Designing a minibinder for a Treponema pallidum exonuclease domain

A glutamine in the first turn of a helix marks this site, offering hydrogen bonds beside a stretch of hydrophobic side chains. It belongs to the target, the 5'-3' exonuclease domain of DNA polymerase I from Treponema pallidum. Every structure here, and every verdict on whether binding rises, falls or holds, is computed rather than measured.

Target sequence: VMPTQLLDLFSLMGDSSDNVPGVRGIGPKTAAHLLHCFGTLDGIYRHTYSLKEALRTKIVCGKKDAFFSRSLIELRDDVPCVFSLEDS

Starting binder, 92 residues: SKRKRRALRNILWYLVLLLKFVIALSGGKPKSKALRKAYRRLKNVIENKNYDPKVMSEIHEDLVSIALKEFGVPIAESDIRLFKSLIKEYEN

Computed backbone of the complex, before any changes:
């Protein structure tokens, strides 16, 4: 189970250290603002007409990257953390 | 148990992601005293494998507070409830 806001934040802003592309031109504050307004990544993409032109262009052009990034982060949900040695 | 190990893994994964997000808000470095403290504390938990649920909860509370108070970013209540449920599962 993944925290939904945090998952969608990184889907937009990306994480270069883990090769998560995010949406070009979208940083952490813009990602937080969008999710505050529209709730989820899906909500943002249902309401692109509400965005100012410059932001709308970035968001629309980056749709594939956003959902790809979300899938990458979700895949890593199964990656062992520092406790990966089982309880040994 | 396997359930407790999964809960711990999810707790740590969440804390690392939350810390990375707040550091990104801070411009890529933990600039404030509060954020540097949260960074150091989580690093110590991971490096020393000292997975005290009280300490992990305190780190979470501090990061949520920093995001809101320093950067104006409220963390979603559903995400906060998820963290708390993971802690409860890890304790039991």
């Amino acid at each position: 189970v993944m925290p939904t806001q945090l998952l969608d934040l990184f889907s937009l802003m990306g994480d270069s250290s883990d090769n998560v592309p995010g949406v070009r031109g979208i940083g952490p504050k813009t990602a937080a603002h969008l999710l505050h307004c529209f709730g989820t990544l899906d909500g943002i993409y249902r309401h692109t007409y509400s965005l100012k032109e410059a932001l709308r262009t970035k968001i629309v052009c980056g749709k594939k990257d956003a959902f790809f990034s979300r899938s990458l982060i979700e895949l890593r949900d199964d990656v062992p953390c520092v406790f990966s040695l089982e309880d040994s | 148990s396997k359930r407790k190990r999964r809960a711990l893994r999810n707790i740590l994964w969440y804390l690392v992601l939350l810390l990375k997000f707040v550091i990104a808000l801070s411009g890529g470095k933990p600039k404030s005293k509060a954020l540097r403290k949260a960074y150091r504390r989580l690093k110590n938990v991971i490096e020393n494998k000292n997975y005290d649920p009280k300490v992990m909860s305190e780190i979470h509370e501090d990061l949520v507070s920093i995001a809101l108070k320093e950067f104006g970013v409220p963390i979603a209540e559903s995400d906060i409830r998820l963290f708390k449920s993971l802690i409860k599962e890890y304790e039991n």

The binder lays its first helix across target Leu6, Phe10 and Pro28, while a loop and its fourth helix meet that glutamine, Gln5. Each design is made from the parent sequence, the best one so far.

What would you expect arginine 5 to lysine, alanine 24 to arginine and alanine 76 to serine to do to binding? Probably nothing, the prediction says, so the parent sequence stays. Binder Arg24 keeps alanine's contact with target Pro28 and hydrogen-bonds to the backbone of Met13 and Gly14. However, the binder shifts, and its Trp13 leaves target Met2 and Ile73, so gains and losses may cancel.

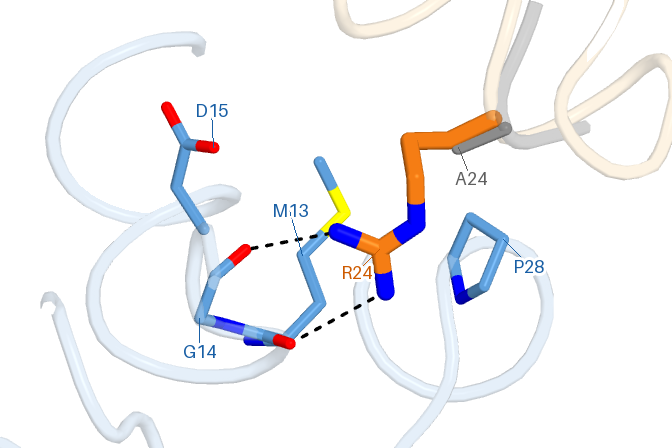
Alanine 24 to arginine, with the old side chain gray, the new one orange, and target Met13, Gly14, Asp15 and Pro28 blue. Only one of the repeated predictions is pictured each time, with dashes for its possible hydrogen bonds; the description keeps to bonds found in a majority of the models.

How do arginine 5 to lysine, lysine 49 to phenylalanine and aspartate 79 to serine affect recognition of the target? Predicted recognition suffers, and the mutations are dropped. Binder Asp79, in the fourth helix, hydrogen-bonds to the backbone of target Thr4, Gln5 and Leu6, whereas serine hardly reaches the target. A carboxylate suits the exposed amides at the start of a helix, so its loss is the likely cause, especially as the other two positions make no lasting contact.

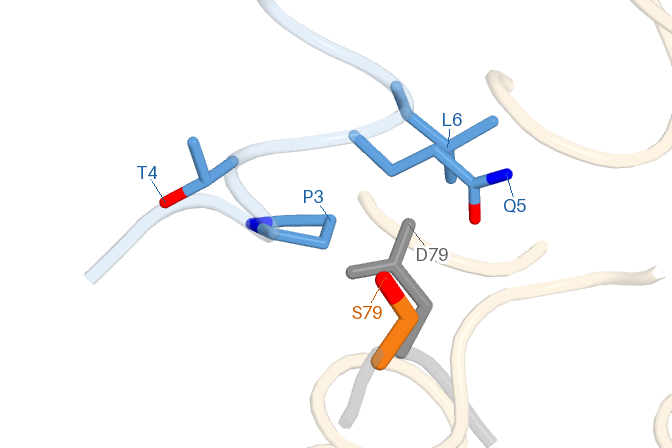
Aspartate 79 to serine, beside target Pro3, Thr4, Gln5 and Leu6.

Weaker or stronger: the binder with phenylalanine 21 to methionine, alanine 24 to aspartate and tyrosine 51 to phenylalanine? Far weaker in the prediction, and it is discarded. The binder cannot be placed reliably, so there are no new contacts to interpret. In the parent sequence, Phe21 rests against target Leu6, Leu9, Phe10, Met13 and Pro28. Removing that ring or putting a charge nearby could each be costly.

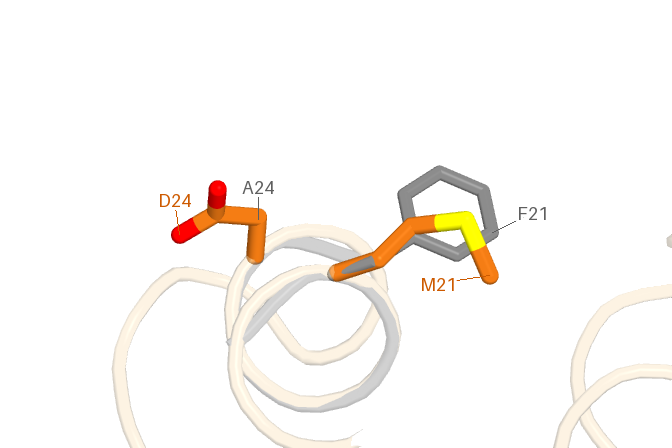
Phenylalanine 21 to methionine and alanine 24 to aspartate, with the old binder overlaid on the new pose.

Are tyrosine 14 to phenylalanine, alanine 24 to serine and alanine 76 to serine deleterious together? Yes, modelled binding falls, and none is kept. All three positions retain their partners, with binder Phe14 still against target Pro3 and Leu6. Binder Phe21 loses target Leu6, but the contacts offer no clear explanation.

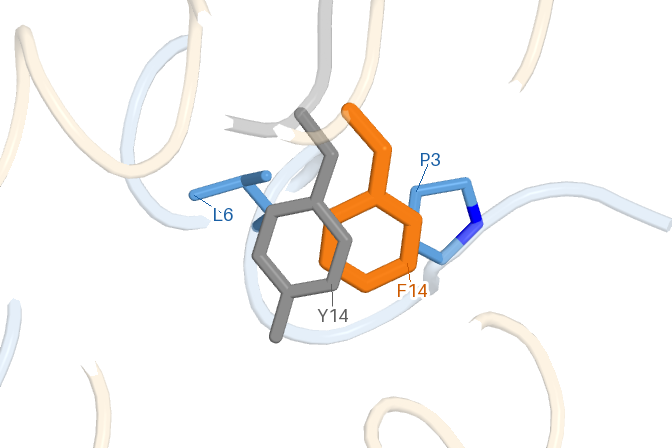
Tyrosine 14 to phenylalanine, beside target Pro3 and Leu6.

If we change tryptophan 13 to arginine and aspartate 79 to glutamate, does the binder hold on any differently? Not really, by the computation, and the parent sequence stands. Binder Arg13 gives up tryptophan's contact with target Met2, but lies against Arg76 and hydrogen-bonds to the backbone of Ile73. Binder Glu79 keeps the negative charge, though its backbone bonding narrows to target Gln5. Either mutation could mask the other's effect.

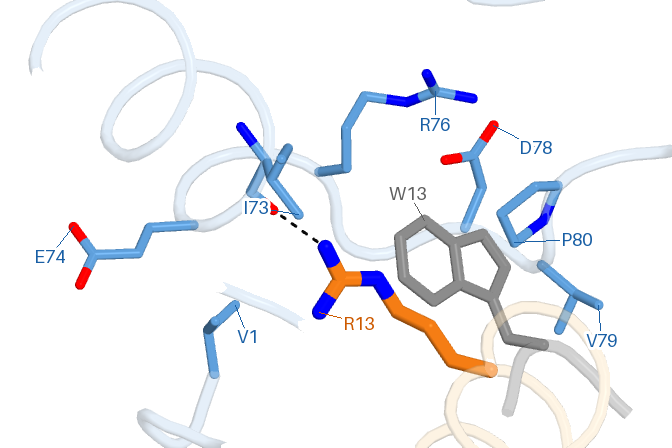
Tryptophan 13 to arginine, near target Ile73, Arg76 and Pro80.

What should arginine 5 to lysine, tryptophan 13 to arginine and leucine 82 to methionine do to binding strength? Little or nothing is predicted, and they are set aside. Binder Arg13 hydrogen-bonds to the target backbone at both Ile73 and Arg76. Meanwhile binder Met82 lacks leucine's contact with target Val1, and binder Lys20 leaves target Phe10, which may offset any benefit.

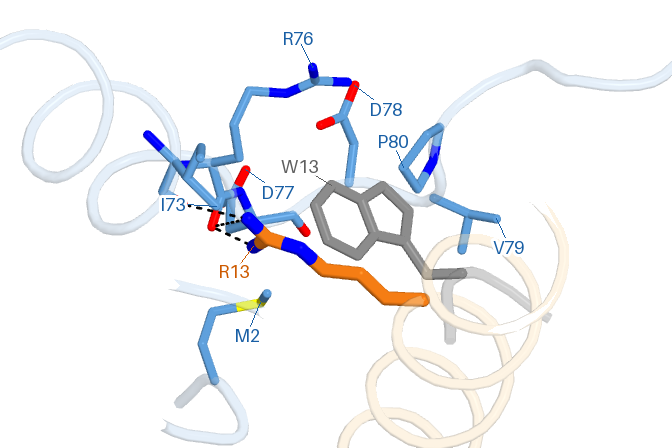
Tryptophan 13 to arginine, among target Met2, Ile73, Arg76, Val79 and Pro80.

Can you work out the effect of asparagine 10 to tyrosine and tryptophan 13 to leucine on recognition? It is expected to suffer, so neither is carried forward. Binder Tyr10 gains a contact with target Val1, while binder Leu13 exchanges target Met2 and Ile73 for Val1, Arg76 and Pro80. The backbone bond from binder Pro74 to target Gln5 disappears, and binder Lys20 nears the like charge of target Arg76. Both could contribute.

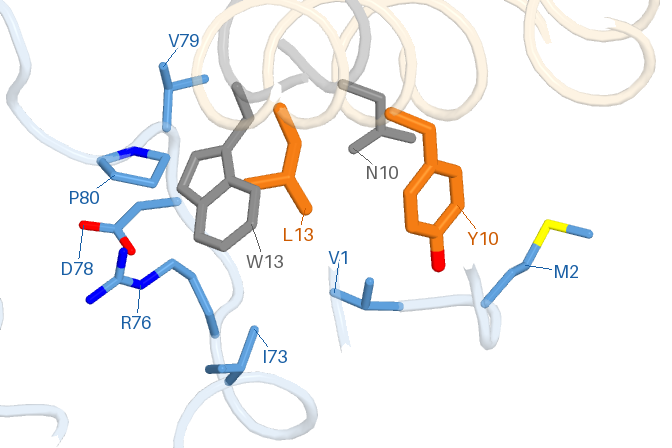
Tryptophan 13 to leucine and asparagine 10 to tyrosine, near target Val1, Met2, Ile73, Arg76 and Pro80.

Is binding weaker or stronger with leucine 17 to isoleucine, phenylalanine 21 to tyrosine and isoleucine 46 to tryptophan? Neither, as modelled, and the parent sequence remains. Binder Tyr21 keeps phenylalanine's partners and adds a hydrogen bond to the backbone of target Pro28, suggesting that either ring fits. Binder Ile17 still meets target Leu6 and Phe10, and binder Trp46 newly reaches the target from Val82 to Leu85. The binder shifts and sheds other contacts, perhaps cancelling these additions.

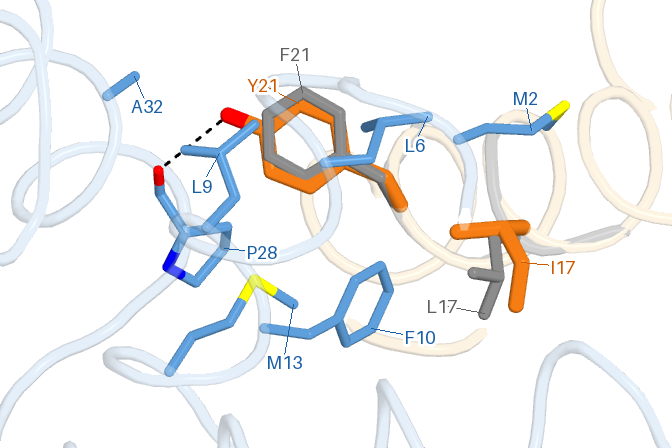
Phenylalanine 21 to tyrosine and leucine 17 to isoleucine, with target Leu6, Leu9, Phe10, Met13 and Pro28.

Is it deleterious to change arginine 6 to lysine, tryptophan 13 to methionine and aspartate 79 to histidine? Yes, severely so in the prediction, and the design is dropped. Binder Lys6 stays clear of the target, and binder Met13 trades target Ile73 for the loop from Arg76 to Pro80. Binder His79 still bonds to the backbone of target Thr4 and Gln5, but lacks the bond to Leu6 and the negative charge, a plausible part of the loss.

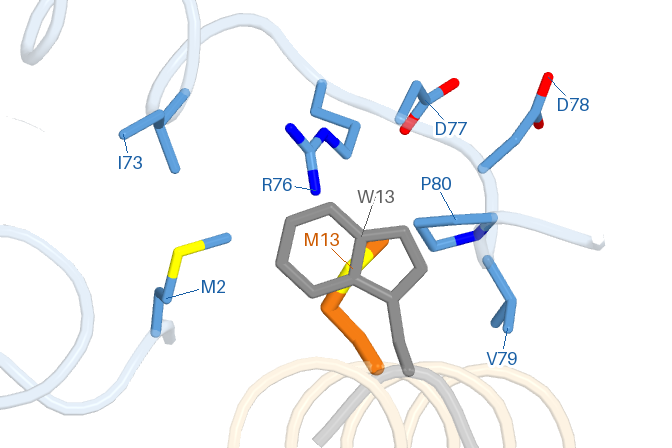
Tryptophan 13 to methionine, beside target Met2, Ile73 and Arg76 through Pro80.

Does the binder's hold change with asparagine 10 to glycine, alanine 76 to tyrosine and aspartate 79 to tryptophan? Yes, its predicted hold is much poorer, and the parent sequence stays. Binder Tyr76 reaches target Leu35 and His36, and binder Trp79 reaches target Leu9, but both give up their backbone hydrogen bonds around target Gln5. Bulk seems a poor substitute for those bonds, and glycine may also loosen the binder's first helix.

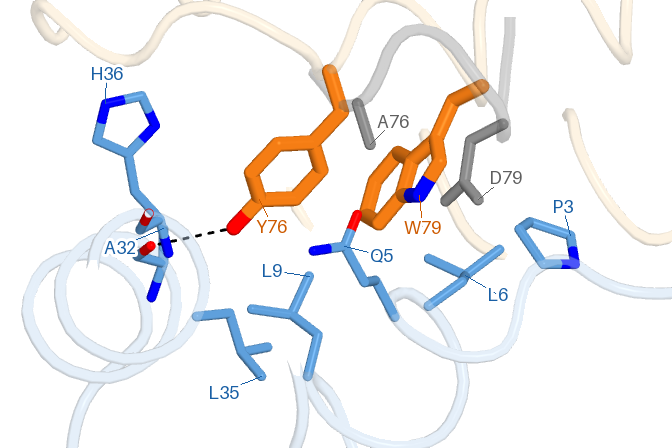
Aspartate 79 to tryptophan and alanine 76 to tyrosine, near target Gln5, Leu6, Leu9, Leu35 and His36.

What do you expect from leucine 17 to tyrosine, alanine 24 to tryptophan and tyrosine 51 to glutamine? Computed binding weakens greatly, so none is retained. Binder Tyr17 keeps target Leu6 and Phe10 and adds a hydrogen bond to Asp18, while binder Trp24, like alanine, touches only target Pro28. The larger rings may crowd the interface, but the contacts do not explain so large a fall.

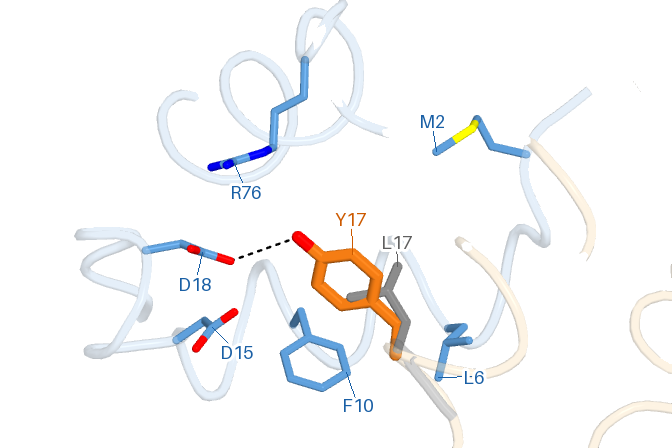
Leucine 17 to tyrosine, near target Leu6, Phe10 and Asp18.

How does alanine 76 to serine alone affect recognition? It looks essentially the same in the model, and alanine stays. Both residues lie against target Gln5 and bond to it through the backbone, which needs no particular side chain. The earlier loss involving binder Ser76 therefore more likely arose from the accompanying mutations at 14 and 24.

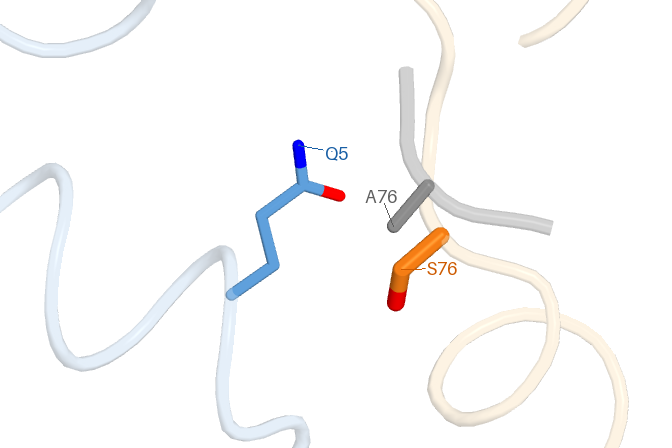
Alanine 76 to serine, beside target Gln5.

Weaker or stronger: the binder with arginine 5 to glutamine, leucine 8 to methionine and arginine 9 to methionine? Stronger, by prediction, and this becomes the parent sequence. In the first helix, binder Arg9 only grazes target Asp78 and Val79, whereas Met9 settles against them. A flexible, nonpolar side chain may suit that loop better. Binder positions 5 and 8 make no lasting contact, although they could still contribute.

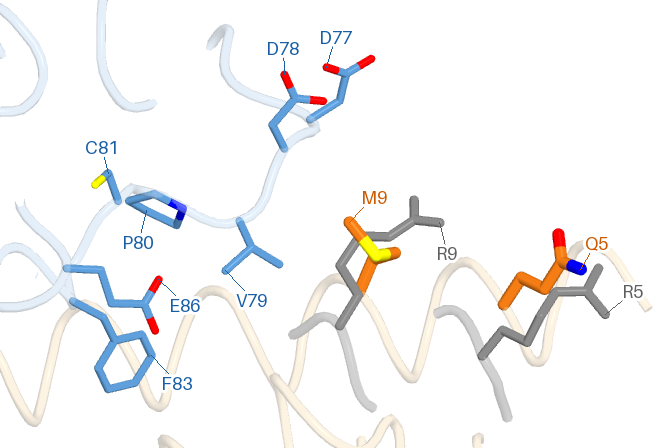
Arginine 9 to methionine and arginine 5 to glutamine, near target Asp78, Val79, Pro80 and Phe83.

Are alanine 24 to phenylalanine and lysine 43 to leucine deleterious? Yes, predicted binding declines, and both are left behind. Binder Phe24 extends beyond target Pro28 to Phe10, Met13 and Phe83. However, binder Leu43, in the second helix, loses lysine's salt bridge to target Glu86 and most of its contact with Phe83, and several first-helix contacts vanish. Either mutation could be responsible.

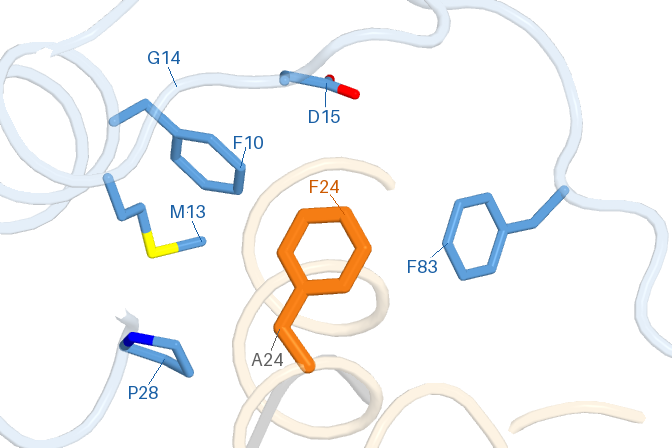
Alanine 24 to phenylalanine, among target Phe10, Met13, Pro28 and Phe83.

If we return glutamine 5 to arginine and methionine 9 to arginine, does the binder hold on differently? Yes, its modelled hold loosens, so the parent sequence stands. Binder Arg9 forms a salt bridge with target Asp77 but gives up methionine's fit against Asp78 and Val79. Binder Met8 is still present, so it seems insufficient for the earlier gain. Of the two reverted positions, 9 is the likelier contributor because it touches the target.

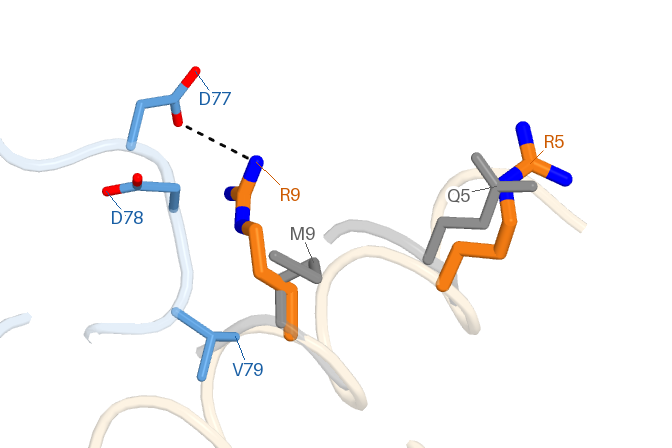
Methionine 9 to arginine and glutamine 5 to arginine, with target Asp77, Asp78 and Val79.

What would tyrosine 39 to serine do to binding, if anything? It is predicted to strengthen it slightly, and this becomes the parent sequence. Binder Tyr39, in the second helix, lies against target Phe83, while serine has no steady partner. Binder Lys20 also loses target Val82, so the contacts do not account for this small gain.

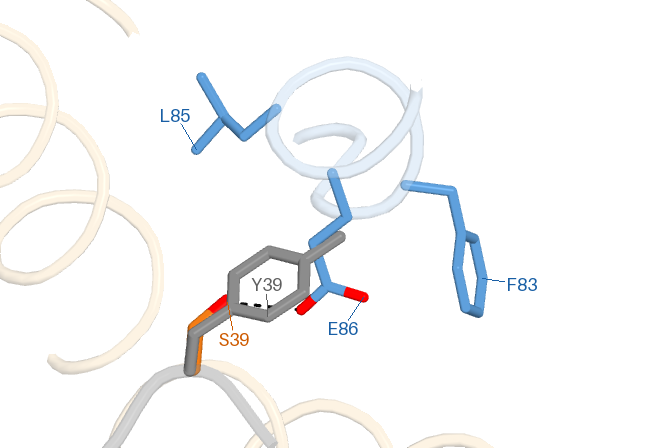
Tyrosine 39 to serine, near target Phe83, Leu85 and Glu86.

What happens to recognition with tryptophan 13 to arginine and serine 39 to tyrosine? It improves slightly in the prediction, and both are kept. Binder Tyr39 regains target Phe83. Binder Arg13 retains tryptophan's contacts with target Met2 and Pro80, loses Pro3, and hydrogen-bonds to the backbone of Ile73 and Arg76. With tyrosine restored, only Arg13 separates this design from the parent sequence before Ser39, so the modest gain points to arginine, probably as a donor to backbone carbonyls. Its earlier neutral appearances come with other mutations that may hide a small benefit.

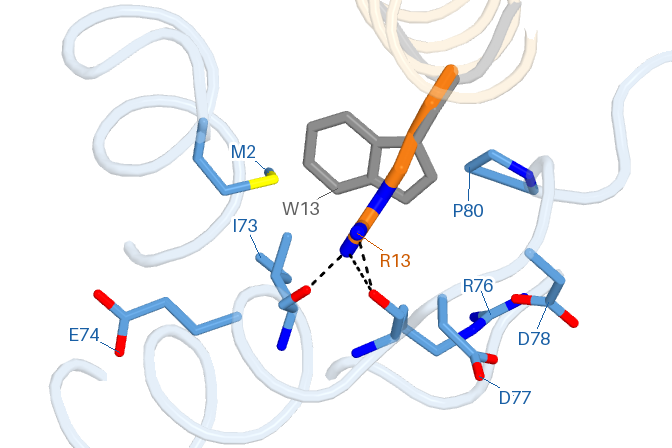
Tryptophan 13 to arginine, with target Met2, Ile73, Arg76 and Pro80.

This last design is the best overall, and its predicted binding is far better than that of the starting binder. It carries arginine 5 to glutamine, leucine 8 to methionine, arginine 9 to methionine and tryptophan 13 to arginine, and its interface is modelled with confidence.

Final sequence: SKRKQRAMMNILRYLVLLLKFVIALSGGKPKSKALRKAYRRLKNVIENKNYDPKVMSEIHEDLVSIALKEFGVPIAESDIRLFKSLIKEYEN

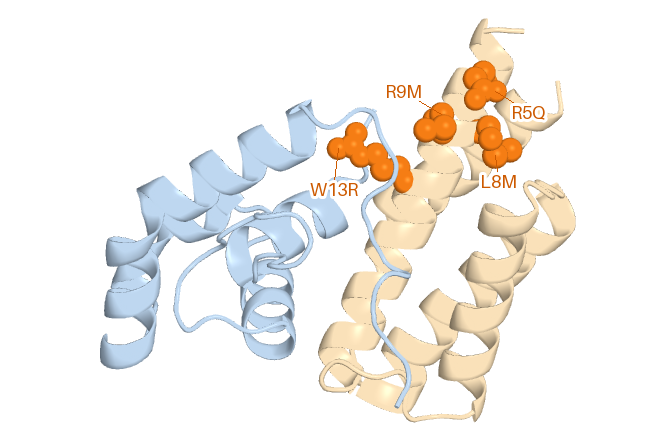
The final complex, with the target pale blue, the binder pale orange and the side chains that differ from the start as orange spheres.

What, then, does this target want? The predictions favor a hydrophobic helix face, formed by binder Tyr14, Leu17, Leu18, Phe21 and Leu25, over the patch around target Leu6, Phe10 and Pro28, with an aromatic ring at binder position 21. Alongside it, binder Lys20 pairs with target Asp15 and Asp18, though no mutation tests that role. They also favor a carboxylate at binder position 79, facing the start of the target helix, with the backbone of binder residues 74 and 76 bonded to target Gln5.

Along the target's long loop, the predictions favor methionine at binder position 9 and, modestly, arginine at 13. The binder's second helix gathers around target Phe83, although its Tyr39 appears dispensable. Alanine is the safest choice at binder position 24, where only the design with arginine keeps pace. The predictions discourage serine, histidine or tryptophan at binder position 79, losing the ring at 21, and enlarging 17 and 24 together, with the caution that each warning comes from designs carrying several mutations.